Interviewer: What is the target, and where does the binder sit?

Designer: It is dUTP diphosphatase from an uncultured Dubosiella species. The site spans helices and loops, mixing many acidic side chains with hydrophobic patches. A 94-residue minibinder meets it with its second and third helices.

Interviewer: The target sequence is: MTNSDIVREMLKMQKKLDVAIFEKAGMKAYPKPEQYFLAILDEVGELNHEMKPKWCWWKANSGKVDKEKQLEELVDVWHFVLSFANSAEINPNEIDIKFVFDDNLRDFIGVLKNATTIDYAMDLIVSLAGLTQYLDFDMSQVYDMYVKKNRINHERAEGDY

The starting binder is: GKREIVERMIAIAQQMLEDAETDPELAKTRIQKFYVRQLLRGIQKAMRDLNEGNFERLVREMIEYVEEVLENGGFQEYYRERLEEILALLKQLV

How are the designs judged?

Designer: Every binding verdict comes from a predicted score for the interface, and the structures too are computed, not measured. Each design is compared with the reference, the best design so far.

Interviewer: The first mutation is Arg48 to Val, in binder helix 2. What happens?

Designer: Arg48 forms a salt bridge with target Asp107. Predicted binding is essentially unchanged, so the reference stays. Valine makes no lasting contact with the target, which suggests the bridge contributes little.

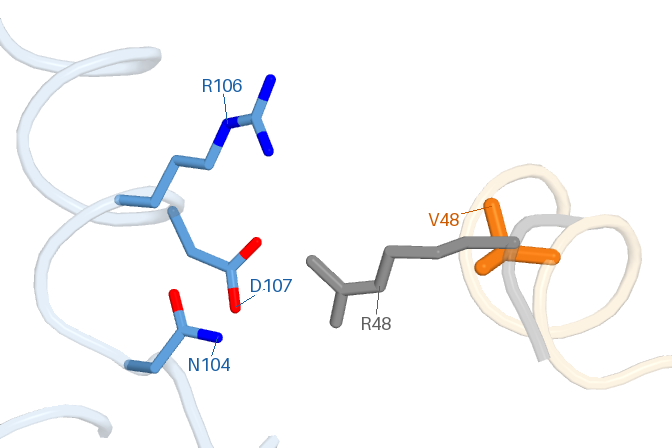
Binder Arg48 to Val near target Asn104, Arg106 and Asp107, with the old side chain gray, the new one orange and target residues blue. Dashes in these pictures mark polar contacts in a single prediction; the text follows the consensus of the predictions, so the two can differ.

Interviewer: What about Arg48 to Gly?

Designer: This removes the side chain that reaches target Asp107 altogether. It is predicted to be harmless, and is not kept. Glycine has no steady partner, while binder Gln38 now touches target Phe101. Exposed salt bridges often add little, as may be true here.

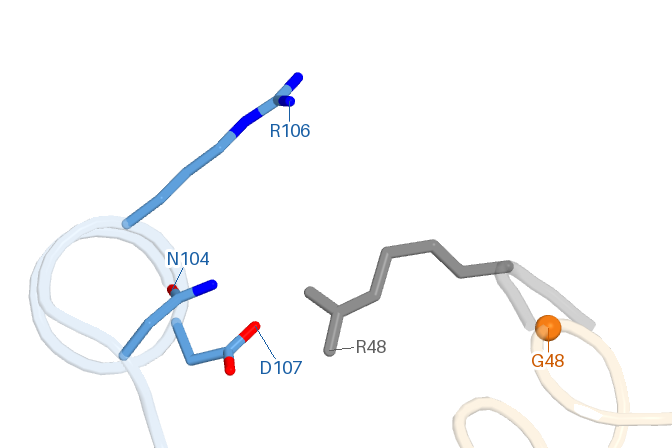
Binder Arg48 to Gly, with target Asn104, Arg106 and Asp107.

Interviewer: How does Phe34 to Ser fare?

Designer: The ring, on helix 2, rests against target Met122, Asp123 and Val126. Predicted binding is greatly reduced, so Phe34 stays. Serine still touches Met122 and hydrogen-bonds to Asp123, but loses Val126. One polar bond probably cannot repay the loss of so much buried hydrophobic surface.

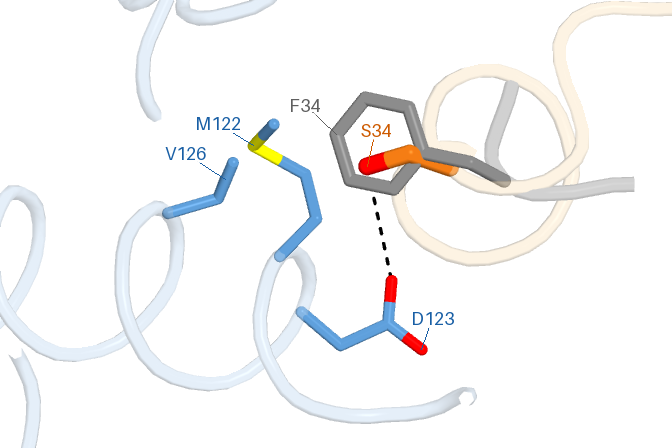
Binder Phe34 to Ser, with target Met122, Asp123 and Val126.

Interviewer: And Arg37 to Ile, one turn along?

Designer: Arg37 hydrogen-bonds to the backbone of target Asp119, lies against Tyr120 and forms a salt bridge with Asp123. The mutation is predicted to be very harmful and is dropped. The binder has no reliable placement, so there are no new contacts to read. Presumably a short, uncharged side chain cannot replace those polar links.

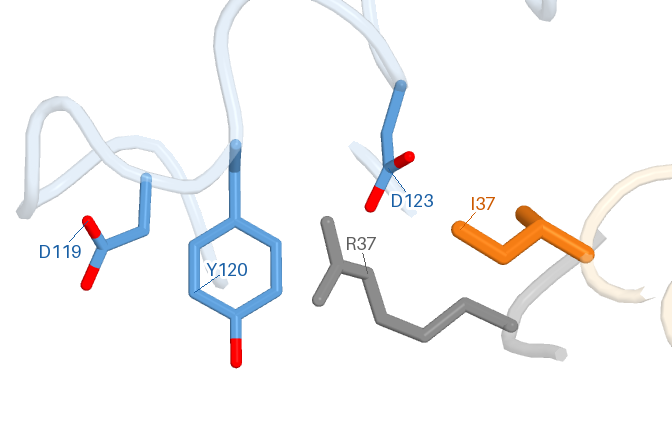
Binder Arg37 to Ile, with target Asp119, Tyr120 and Asp123.

Interviewer: What does Arg48 to Leu do?

Designer: It replaces the partner of target Asp107 with a hydrophobic residue larger than valine. The design is about level by the score, and the reference stands. Leucine finds no stable contact, and binder Gln38 again meets target Phe101. This position seems largely indifferent to its side chain.

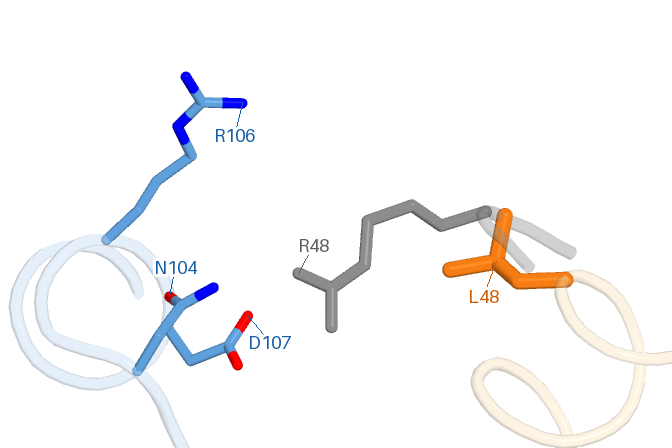
Binder Arg48 to Leu, with target Asn104, Arg106 and Asp107.

Interviewer: And Arg37 to Leu?

Designer: The arginine engages target Asp119, Tyr120 and Asp123. Leucine is predicted to weaken binding severely, so Arg37 remains. Again the complex cannot be modelled with confidence. Leucine suits a helix better than isoleucine does, so the likelier problem in both designs is losing arginine's interactions.

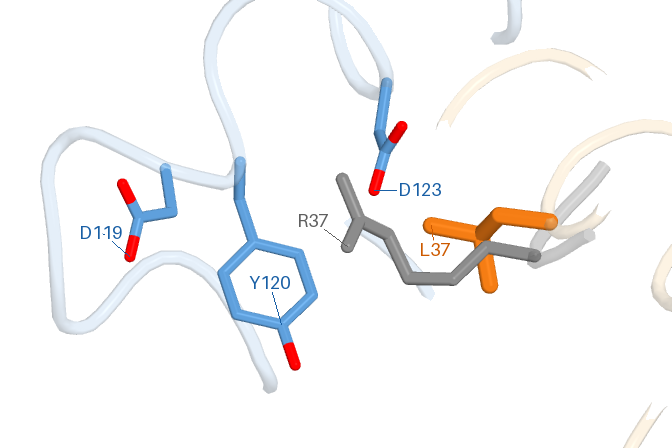
Binder Arg37 to Leu, with target Asp119, Tyr120 and Asp123.

Interviewer: In helix 3, what comes of Glu61 to Trp?

Designer: Glu61 only grazes target Phe101. Predicted binding is improved, and this design becomes the reference. Tryptophan lies across Phe99, Val100 and Phe101 in a target loop, and binder Gln38 also contacts Phe101. The gain may come from covering that loop, from removing a negative charge near an acidic surface, or both.

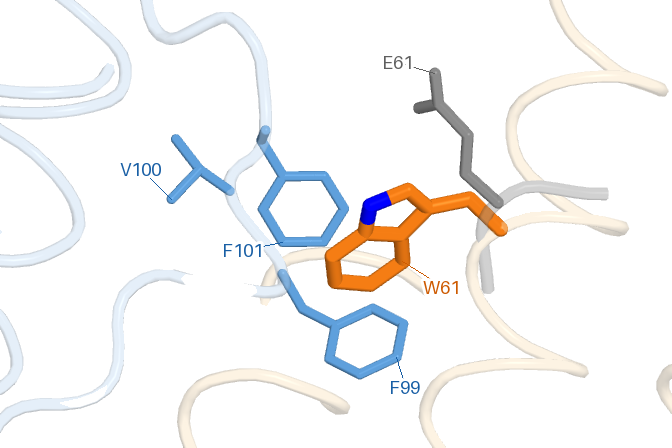
Binder Glu61 to Trp, with target Phe99, Val100 and Phe101.

Interviewer: What about Ile31 to Tyr, in helix 2?

Designer: Ile31 makes only marginal contact with target Glu94 and Met122. The mutation is predicted to be harmless, and is not carried forward. Tyrosine leans on Glu94 and hydrogen-bonds to it, while binder Gln38 loses target Phe101. The new bond may do little more than replace bonds to water.

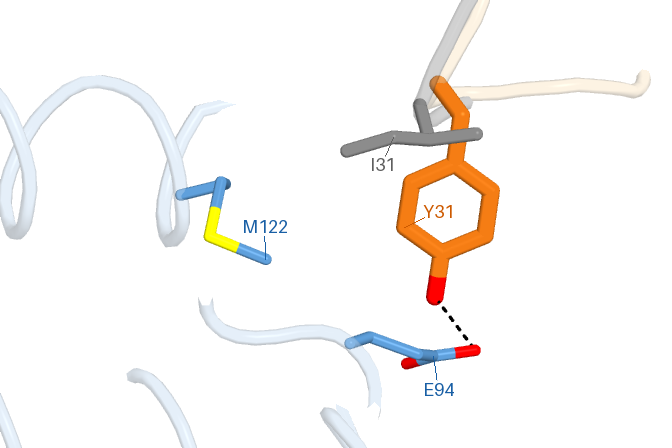
Binder Ile31 to Tyr, with target Glu94 and Met122.

Interviewer: How does Arg37 to Lys compare?

Designer: It keeps the positive charge of the residue that meets target Asp119, Tyr120 and Asp123. The design is far inferior by the score and is discarded. Lysine retains the backbone hydrogen bond, the Tyr120 contact and the salt bridge, and also presses against Asp123, so the contacts do not explain the drop. Perhaps arginine's flat guanidinium group offers a bonding geometry that lysine cannot match.

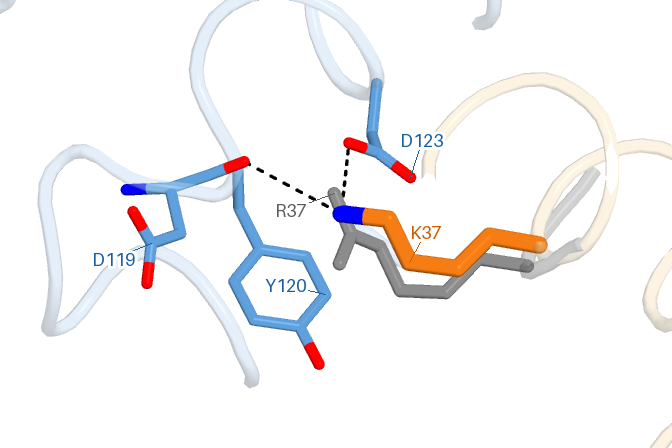
Binder Arg37 to Lys, with target Asp119, Tyr120 and Asp123.

Interviewer: And the same exchange earlier in helix 2, Arg30 to Lys?

Designer: In the reference, Arg30 hydrogen-bonds to the backbone of target Ala88 and Glu89. Predicted binding is about unchanged, and Arg30 stays. Lysine forms a salt bridge with target Asp119 instead, plausibly trading one polar attachment for another of similar worth.

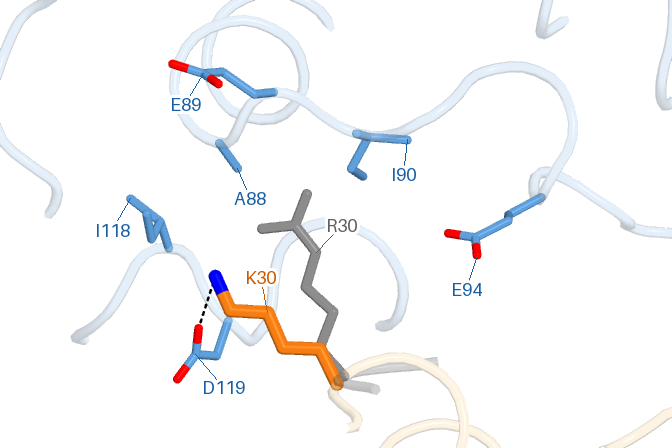
Binder Arg30 to Lys, with target Ala88, Glu89, Ile90, Glu94, Ile118 and Asp119.

Interviewer: What happens with Lys33 to Arg?

Designer: Lys33, also on helix 2, has no consistent contact with the target. The mutation is predicted to strengthen binding, and joins Trp61 in the reference. Arg33 forms a salt bridge with target Asp119, and binder Arg37 gains one with it too. Arginine's longer reach and broader charged tip probably let the two residues share that carboxylate.

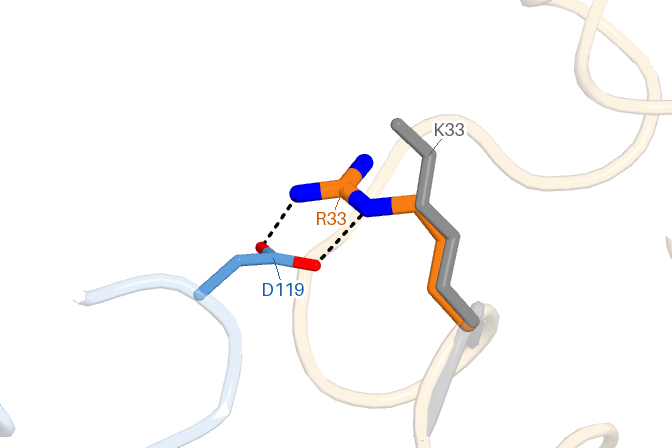
Binder Lys33 to Arg, with target Asp119.

Interviewer: And Gln38 to His?

Designer: Gln38 extends from helix 2 to rest on target Phe101. Histidine is predicted to be helpful, and this design is the new reference. It keeps that contact and adds a hydrogen bond to the backbone of target Phe99. A rigid polar ring seems suited to a loop offering both aromatic surface and accessible backbone.

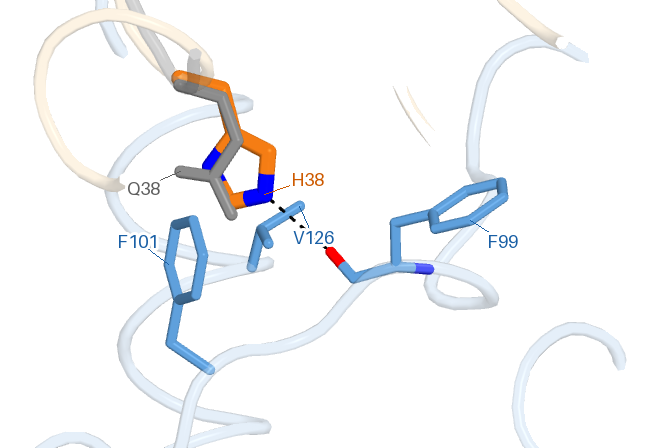
Binder Gln38 to His, with target Phe99, Phe101 and Val126.

Interviewer: What is the effect of Arg41 to Trp?

Designer: Arg41, on helix 2, touches target Phe101 and Val111 and makes a salt bridge with Asp103. Predicted binding is reduced, so Arg41 is retained. Tryptophan sits against target Asp107, Gly110 and Val111, and binder Arg57 gains a salt bridge with target Asp102. These apparently do not make up for the lost charge pairing and Phe101 contact.

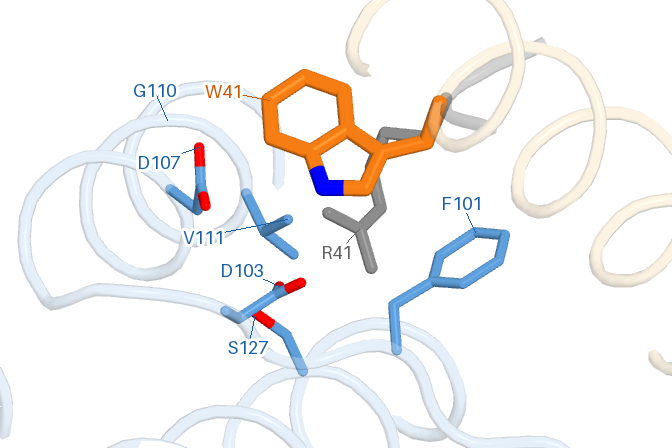
Binder Arg41 to Trp, with target Phe101, Asp103, Asp107, Gly110, Val111 and Ser127.

Interviewer: How about Trp61 to Arg?

Designer: Trp61 covers target Phe99, Val100 and Phe101. The two designs are comparable by the score, so the reference keeps tryptophan. Arginine hydrogen-bonds to the Val100 backbone, while target Phe101 gains contact with binder Met62 and loses it with binder Arg41. The earlier gain therefore may not require an aromatic ring: both replacements for glutamate reach the loop, and neither is negative.

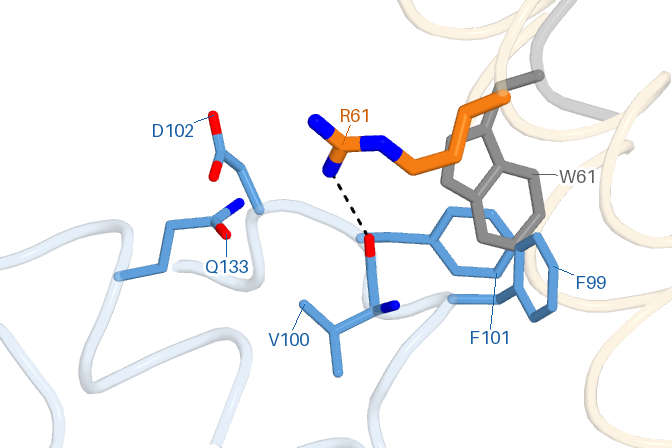
Binder Trp61 to Arg, with target Phe99, Val100, Phe101, Asp102 and Gln133.

Interviewer: And Tyr65 to Leu, in helix 3?

Designer: Tyr65 lies against target Phe99. Predicted binding is effectively unchanged, and the reference stays. Leucine keeps that contact, which suggests a smaller hydrophobic side chain is enough. Elsewhere, binder Met62 again takes over from Arg41 in touching target Phe101, and binder Trp61 loses target Val100.

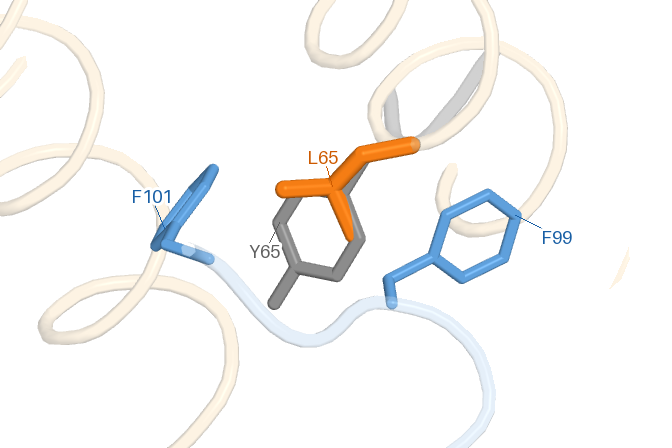
Binder Tyr65 to Leu, with target Phe99 and Phe101.

Interviewer: Which design is best overall?

Designer: The one combining Glu61 to Trp, Lys33 to Arg and Gln38 to His. It is far superior to the start by the score, and its interface is predicted with confidence.

Its sequence is: GKREIVERMIAIAQQMLEDAETDPELAKTRIQRFYVRHLLRGIQKAMRDLNEGNFERLVRWMIEYVEEVLENGGFQEYYRERLEEILALLKQLV

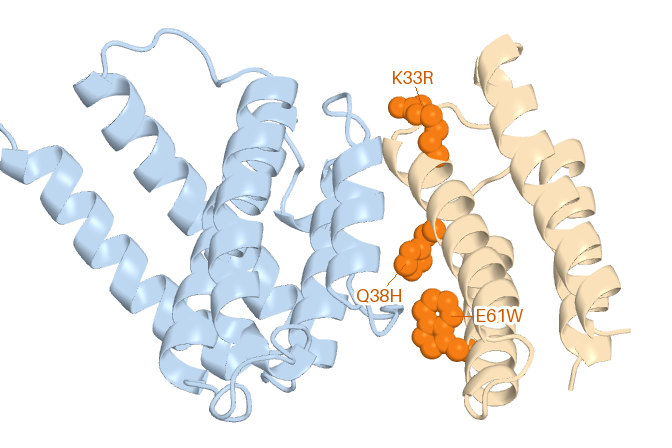
The whole final complex, with the target pale blue, the binder pale orange and the mutated Arg33, His38 and Trp61 as orange spheres.

Interviewer: So what does this target want from a binder?

Designer: The predictions favor a helix 2 that combines hydrophobic bulk with well-placed arginines. Binder Phe34 covers target Met122 and Val126. Binder Arg37 pairs with target Asp119 and Asp123, with Arg33 sharing Asp119, and binder Arg41 reaches target Asp103.

Along the target loop from Phe99 to Phe101, they favor histidine at binder position 38 and a long, nonacidic side chain, tryptophan or arginine, at 61. Tyrosine and leucine serve about equally at 65. Binder positions 30, 31 and 48 tolerate the replacements tried without gaining from them.

They argue against serine at 34, tryptophan at 41 and replacing Arg37, even with lysine. A salt bridge alone says little about a residue's predicted worth: Arg48 can lose its bridge harmlessly, whereas Lys37 keeps one and still falls far short.